# Designing a minibinder against a DUF6036 domain-containing protein

The target was a DUF6036 domain-containing protein from Acidobacteriota.

Target sequence: MIDIVEELKVLLSQLDERQIDYALCGGLALAIYDRARATADIDLLILAESLPEVIEIAKSSGYTIRGLDMSFSNGVIEIRRVSKIDQKTRIVLSLDMLLVTPQIQEIWDSRVQADWEGGKLSVVSRQGLIALKMLSGRPQDLADISALAEDIDDAAH

Starting binder sequence: PSKRMVKRALATGKILLDYWDKTGGKGLSPQQKQNYRIAYQMMLENGVKDEEVLKRFREILKLL

Here is the predicted structure of the unmutated complex.
Amino acid sequence: MIDIVEELKVLLSQLDERQIDYALCGGLALAIYDRARATADIDLLILAESLPEVIEIAKSSGYTIRGLDMSFSNGVIEIRRVSKIDQKTRIVLSLDMLLVTPQIQEIWDSRVQADWEGGKLSVVSRQGLIALKMLSGRPQDLADISALAEDIDDAAH
Amino acid sequence: PSKRMVKRALATGKILLDYWDKTGGKGLSPQQKQNYRIAYQMMLENGVKDEEVLKRFREILKLL
């Protein structure tokens, strides 16, 4: 079985060692906010200037398969993907690096520290996660927004 | 429909309204526009009674 928690811990430990700022987003960030759903991806928001170092760190953890650069929402969402195939399960595990763009800067600035499986990590705020999903606007994103919206304190009552 | 589902549908609608107000309704992709239609339908199906929010959505849907 793939231990996604251990994969994340190893990656984040190396980022911290190199003093590279990041924020967890995507499906694993949903888990931080008690809205977990199945995911095969690790999604990190990073500064664009950090990309070369993060790729090298991922490579040292076996993420050697470079995906095509992805651009969505007229360049507001820029993703760089690296992947590996887990030898035991044959499952593809991907690291998606979402780059901080001007439209995402406020989300980056609002990132928070959270507890995870006994450790600490940097993660986009709940409102930041909603904002990212509003920007991408895919069908799954509306469902994720709906789940996250239930827990917002400023939703009356 | 359950109180939980009504509350969720309304909260979702309010998030989409806030986004509309922030952007002035400009630059929406086709899927983003469709999300407004879906959110309105969800509110109706779940029995949301907030007429101010529903009215705002009806106006938005005319502009899509």

All structures and binding effects described here were computed, and none was measured.

## Positions 8 and 19 on the binder's first helix

The first variant carried p.Arg8Tyr. The starting binder had no reliable placement on the target, so Arg8 had no known partners. The variant was a poorer predicted binder. It too lacked a dependable pose, leaving no contacts to explain the difference.

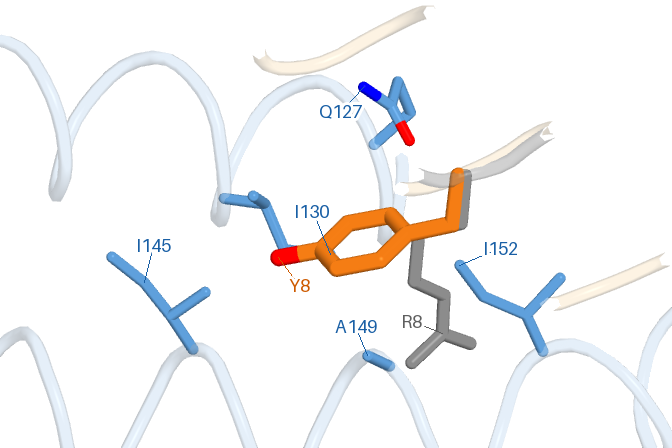
p.Arg8Tyr near target Ile145 and Ala149, with the old binder laid onto the new pose (old side chain gray, new one orange, target residues blue). Each close-up shows one of several predicted models, with close polar atoms joined by dashes; the discussion ignores those that don't recur across predictions.

Next, p.Tyr19His replaced another residue with no assignable contacts. It came out behind in the prediction. The binder's placement was still uncertain, so no structural reason could be given.

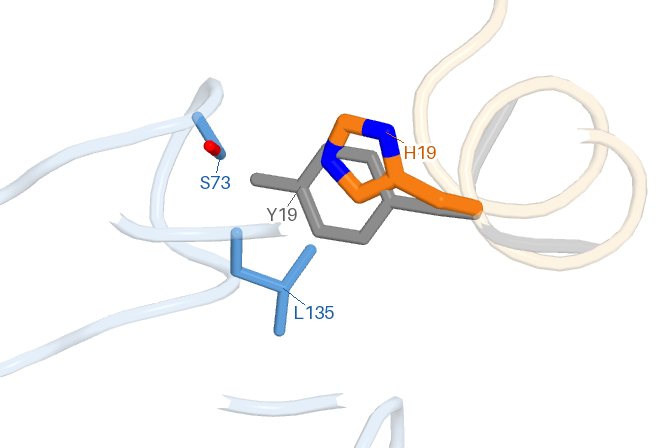
p.Tyr19His with target Ser73 and Leu135, the old binder laid onto the new pose.

## Position 35 on the second helix

The mutation p.Asn35Tyr exchanged a small amide, also without known partners, for an aromatic ring. Predicted affinity rose, and this variant became the parent sequence. The binder now had a defined pose, with Tyr35 resting against target Met134, Gly137, Arg138 and Leu142 and hydrogen bonding to the backbone of Gly137 and Arg138. Tyrosine probably suited this junction of helix and loop because it offers both a broad nonpolar face and a polar tip.

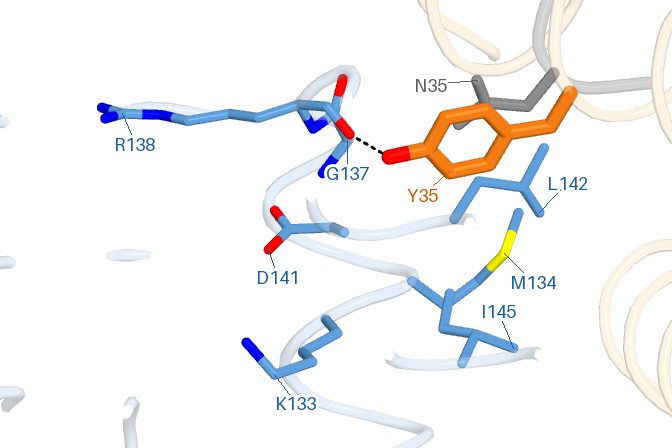
p.Asn35Tyr among target Met134, Gly137, Arg138 and Leu142.

With p.Tyr35Gln, the ring that touched those four target residues gave way to a flexible amide. The change was computed to be strongly unfavorable, and the pose became uncertain again. Glutamine can form hydrogen bonds, so the result suggested that the ring's shape and packing mattered.

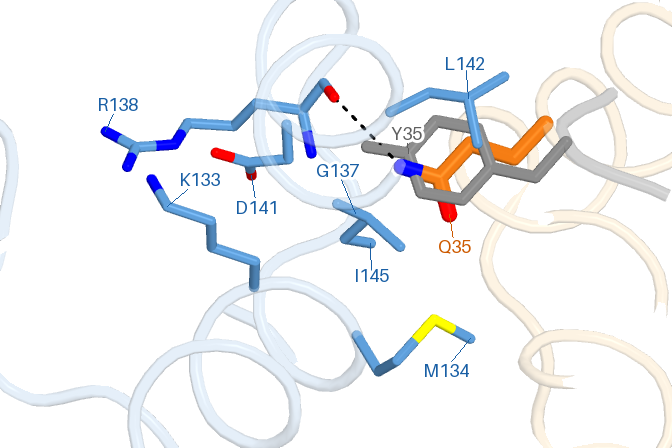
p.Tyr35Gln with target Met134, Gly137, Arg138 and Leu142.

## Positions 7 and 8 and the target's acidic residues

Binder Lys7 formed a salt bridge with target Asp154, and p.Lys7Arg kept its positive charge. The swap was predicted to be tolerated, with no real gain, and was not adopted. Arg7 only grazed target Asp153, while binder Arg8 came close to the like-charged target Arg35. The original salt bridge therefore seemed dispensable.

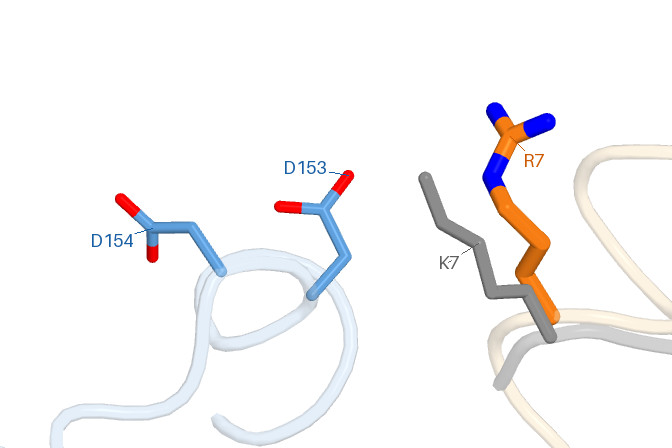
p.Lys7Arg beside target Asp153 and Asp154.

The following variant was p.Arg8Leu + p.Tyr36Val. Binder Arg8 had hydrogen bonded to target Ser146 and lain against both Ser146 and Glu150, whereas Tyr36 had no consistent partner. The pair came out far behind in the prediction and gave no trustworthy pose. Leucine's side chain cannot make that hydrogen bond, but the simultaneous change at position 36 prevented assigning blame.

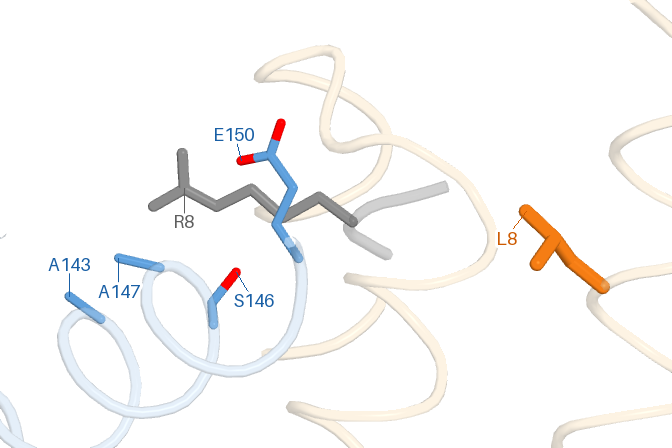
p.Arg8Leu near target Ser146 and Glu150, with the variant laid onto the earlier pose.

A single mutation, p.Arg8Glu, then reversed the charge of the side chain touching target Ser146 and Glu150. Predicted affinity fell steeply, and the binder lost its defined placement. A carboxylate there would probably be repelled by Glu150.

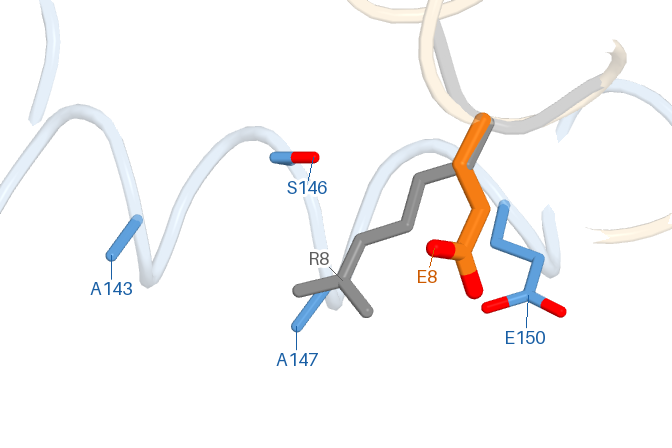
p.Arg8Glu near target Ser146 and Glu150, with the variant laid onto the earlier pose.

In p.Arg8Asn, a short, neutral amide took arginine's place against the same two target residues. This was also a much poorer predicted binder, again without a reliable pose. Since a neutral residue also fared badly, repulsion could not be the whole explanation. The site likely favored arginine's combination of reach, positive charge and hydrogen bonding.

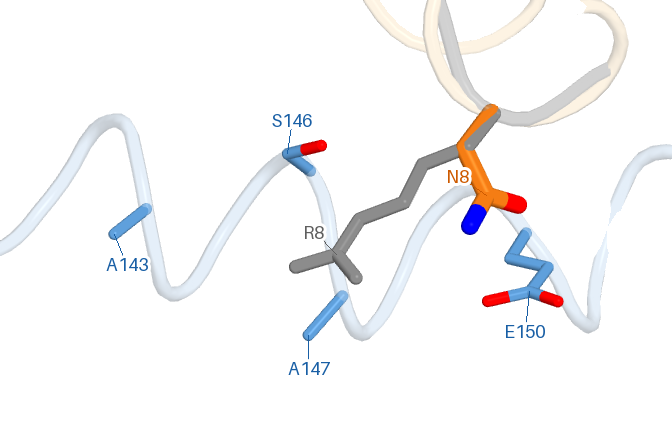
p.Arg8Asn near target Ser146 and Glu150, with the variant laid onto the earlier pose.

## The second helix and the target's Gly137 to Pro139 loop

The variant p.Gln31Glu + p.Ile38Val altered two binder residues. Gln31 had leaned on target Arg138 and Pro139, and Ile38 on target Leu142. Predicted affinity was essentially unchanged, so the parent sequence stayed. Glu31 touched only Pro139, forming no salt bridge with Arg138. Val38 still reached Leu142, and Tyr35 added a contact with target Asp141. With most of the packing preserved, there was apparently little to gain or lose.

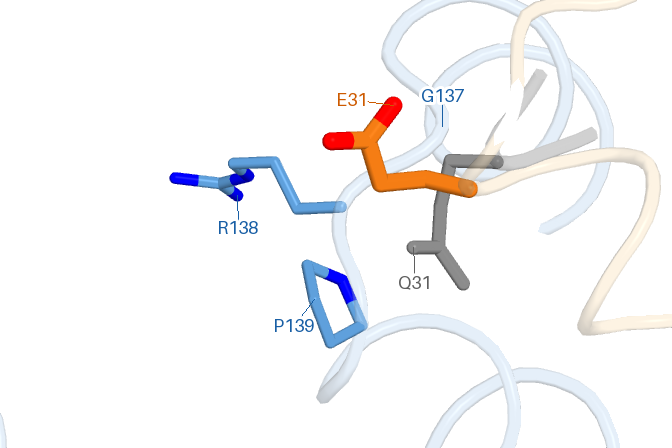
p.Gln31Glu beside target Gly137, Arg138 and Pro139.

The mutation p.Gln31Asn shortened the side chain lying against target Arg138 and Pro139 by one methylene. It was predicted to be highly advantageous and was carried forward. Asn31 gave up Arg138, kept Pro139 and gained a hydrogen bond to the backbone of target Gly137. The shorter amide probably sat at a better distance from the loop, with less flexibility to lose on binding.

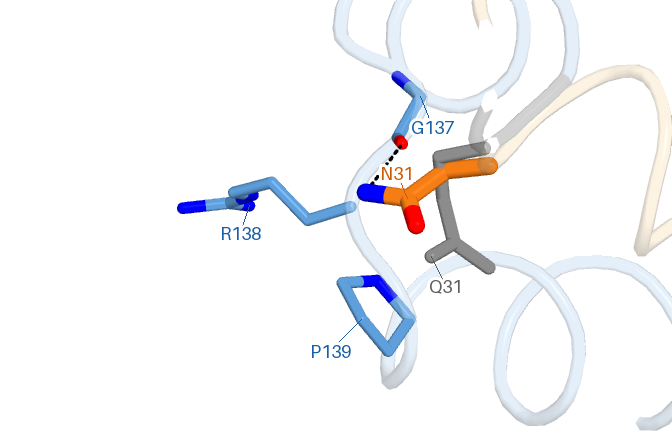
p.Gln31Asn beside target Gly137, Arg138 and Pro139.

## Both helices and the surface around target Met134

In the binder's first helix, p.Gly13Ala added a methyl group to a residue with no regular target contact. The prediction hardly moved, and the mutation was left out. Ala13 made no lasting contact either. Alanine generally stabilizes helices relative to glycine, but no benefit was evident here.

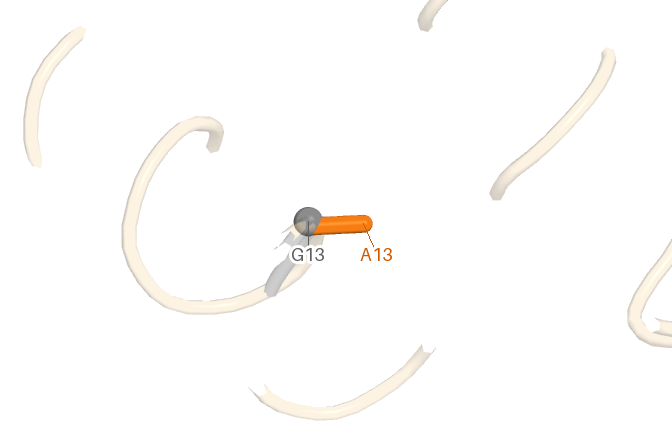
p.Gly13Ala, with no target residue close enough to be drawn.

Two valines entered with p.Ile15Val + p.Gln32Val. Binder Ile15 had touched target Ile130, Ile145 and Ala149, and Gln32 had hydrogen bonded to the backbone of target Met134. The variant was a better predicted binder and became the parent sequence. Val15 retained only Ala149, and Val32 nestled against Met134. Elsewhere, binder Tyr35 gained target Ile145 and binder Tyr36 gained Met134. The smaller side chains may have let the helices settle more snugly onto this nonpolar surface, although neither mutation could be credited alone.

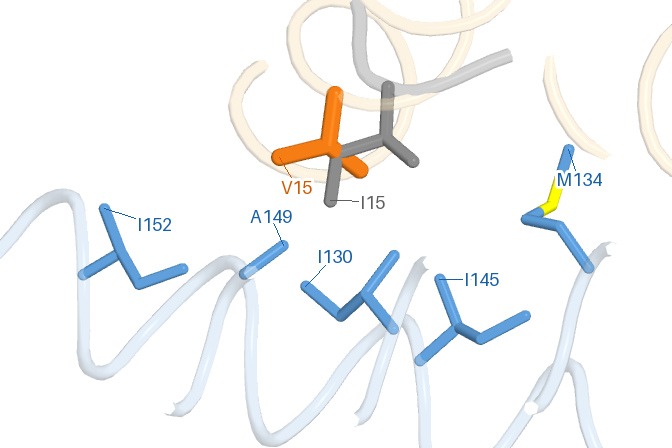
p.Ile15Val with target Ile130, Ile145 and Ala149.

Binder Leu16 also rested on target Met134, and p.Leu16Lys made it charged. This was predicted to be severely damaging, and no credible pose remained. A likely reason was the cost of stripping water from a lysine beside a nonpolar methionine.

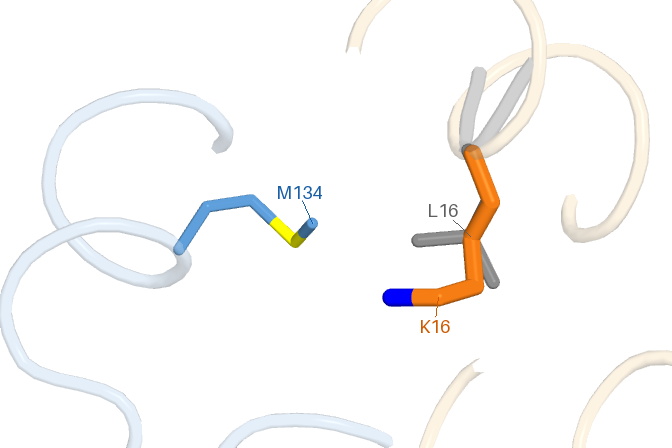
p.Leu16Lys near target Met134, with the variant laid onto the earlier pose.

The variant p.Tyr19Arg + p.Tyr35Phe replaced two binder tyrosines. Tyr19 had touched target Met134. Tyr35 had contacted Met134, Gly137, Arg138, Leu142 and Ile145, with a hydrogen bond to the Arg138 backbone. The combination was computed to be unfavorable.

Arg19 lay against target Ala131 and Met134. Phe35 kept Gly137, Leu142 and Ile145 and added Asp141, but lost Met134, Arg138 and the hydrogen bond. Binder Asn31 also slipped off target Pro139, while binder Arg4 was no longer near the like-charged target Arg35. The missing hydroxyl could have loosened the hold on the loop, but Arg19 might also have contributed.

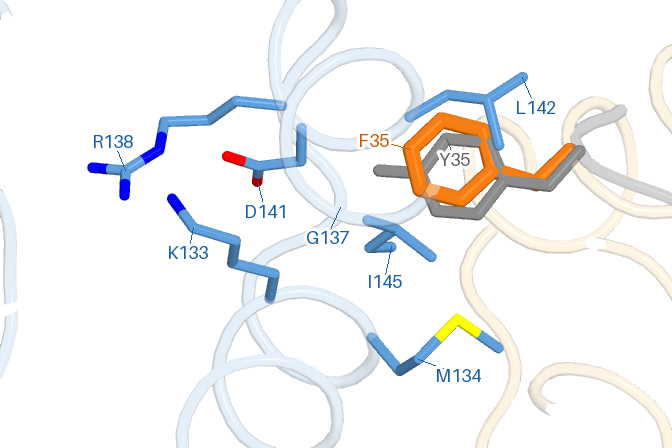
p.Tyr35Phe among target Met134, Gly137, Arg138, Asp141, Leu142 and Ile145.

Conversely, p.Tyr35Ser kept a hydroxyl but removed the ring that spanned the target from Met134 to Ile145. Predicted affinity fell sharply, and the placement became unreliable. Serine was presumably too small to cover that surface, consistent with the weaker results for asparagine and glutamine.

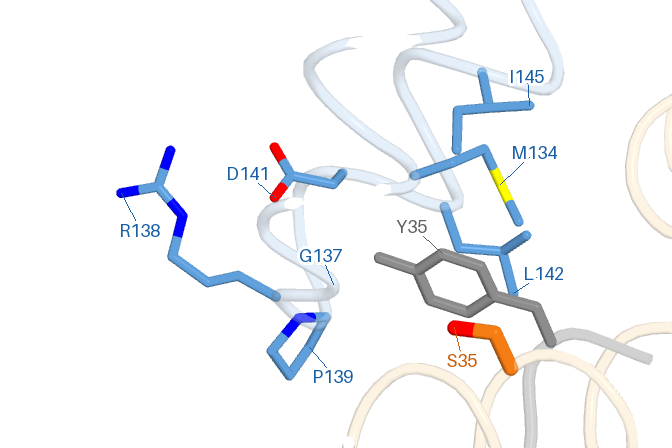
p.Tyr35Ser with target Met134, Gly137, Arg138, Leu142 and Ile145.

The variant p.Val32Leu + p.Tyr35Ser removed the same ring and its contacts while enlarging binder Val32, which had touched target Met134. It came out far behind the parent sequence in the prediction.

A pose was obtained, but the contacts had shifted. Leu32 met target Gly137 through packing and a hydrogen bond between backbones, while Ser35 hydrogen bonded to the Gly137 backbone and touched Leu142. Binder Val15 moved from target Ala149 to Met134 and Ile145. Binder Asn31 traded its Gly137 hydrogen bond for contact with Arg138, and binder Arg8 lost its packing against target Ser146. These new contacts apparently could not replace the tyrosine ring.

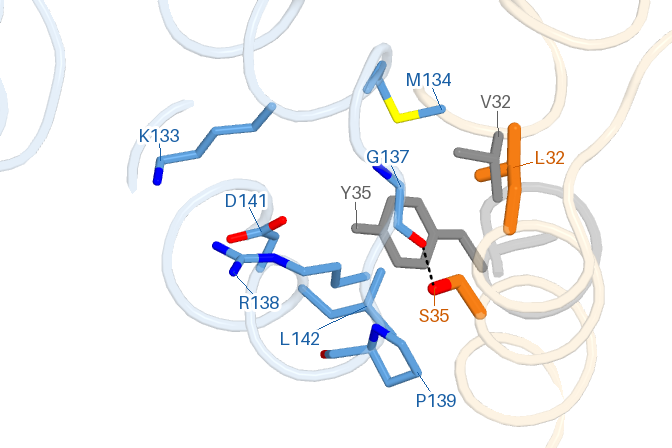
p.Val32Leu + p.Tyr35Ser with target Met134, Gly137, Arg138 and Leu142.

## The interface as a whole

The best design carried p.Ile15Val + p.Gln31Asn + p.Gln32Val + p.Asn35Tyr. It was a far better predicted binder than the starting sequence, and its modelled interface was well defined.

Final binder sequence: PSKRMVKRALATGKVLLDYWDKTGGKGLSPNVKQYYRIAYQMMLENGVKDEEVLKRFREILKLL

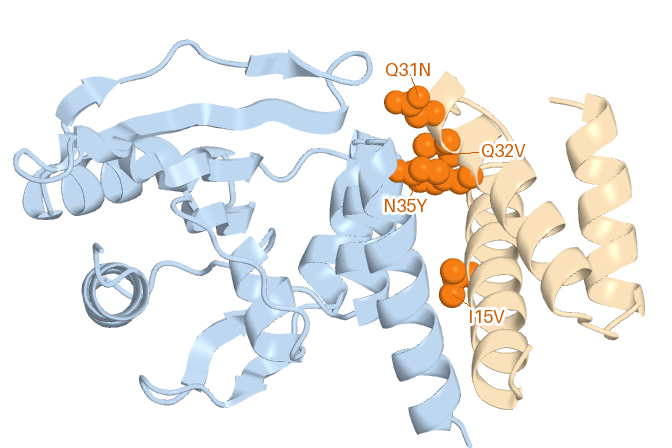
The final complex, with the target pale blue, the binder pale orange and the side chains that differ from the start as orange spheres.

Above all, the predictions favored tyrosine at binder position 35, its ring covering the target from Met134 to Ile145 and a hydrogen bond reaching the Arg138 backbone. Beside it, they favored a short amide, Asn31, bonded to the backbone of target Gly137. Target Met134 was best served by nonpolar and aromatic neighbors, namely binder Leu16, Tyr19, Val32 and Tyr36. Valines at positions 15 and 32 were favored as a pair.

Along the first helix, the predictions favored the long, positive Arg8, which in the final model touched target Ser146 and Ala147 and formed a salt bridge with Glu150. Binder Arg4 also paired with Glu150, and Thr12 hydrogen bonded to Ser146, though neither was varied. Positions 7, 13 and 38 appeared to accept conservative changes. The substitutions to avoid, according to the predictions, were small or nonaromatic polar residues at position 35, acidic or short residues at position 8, and lysine at position 16.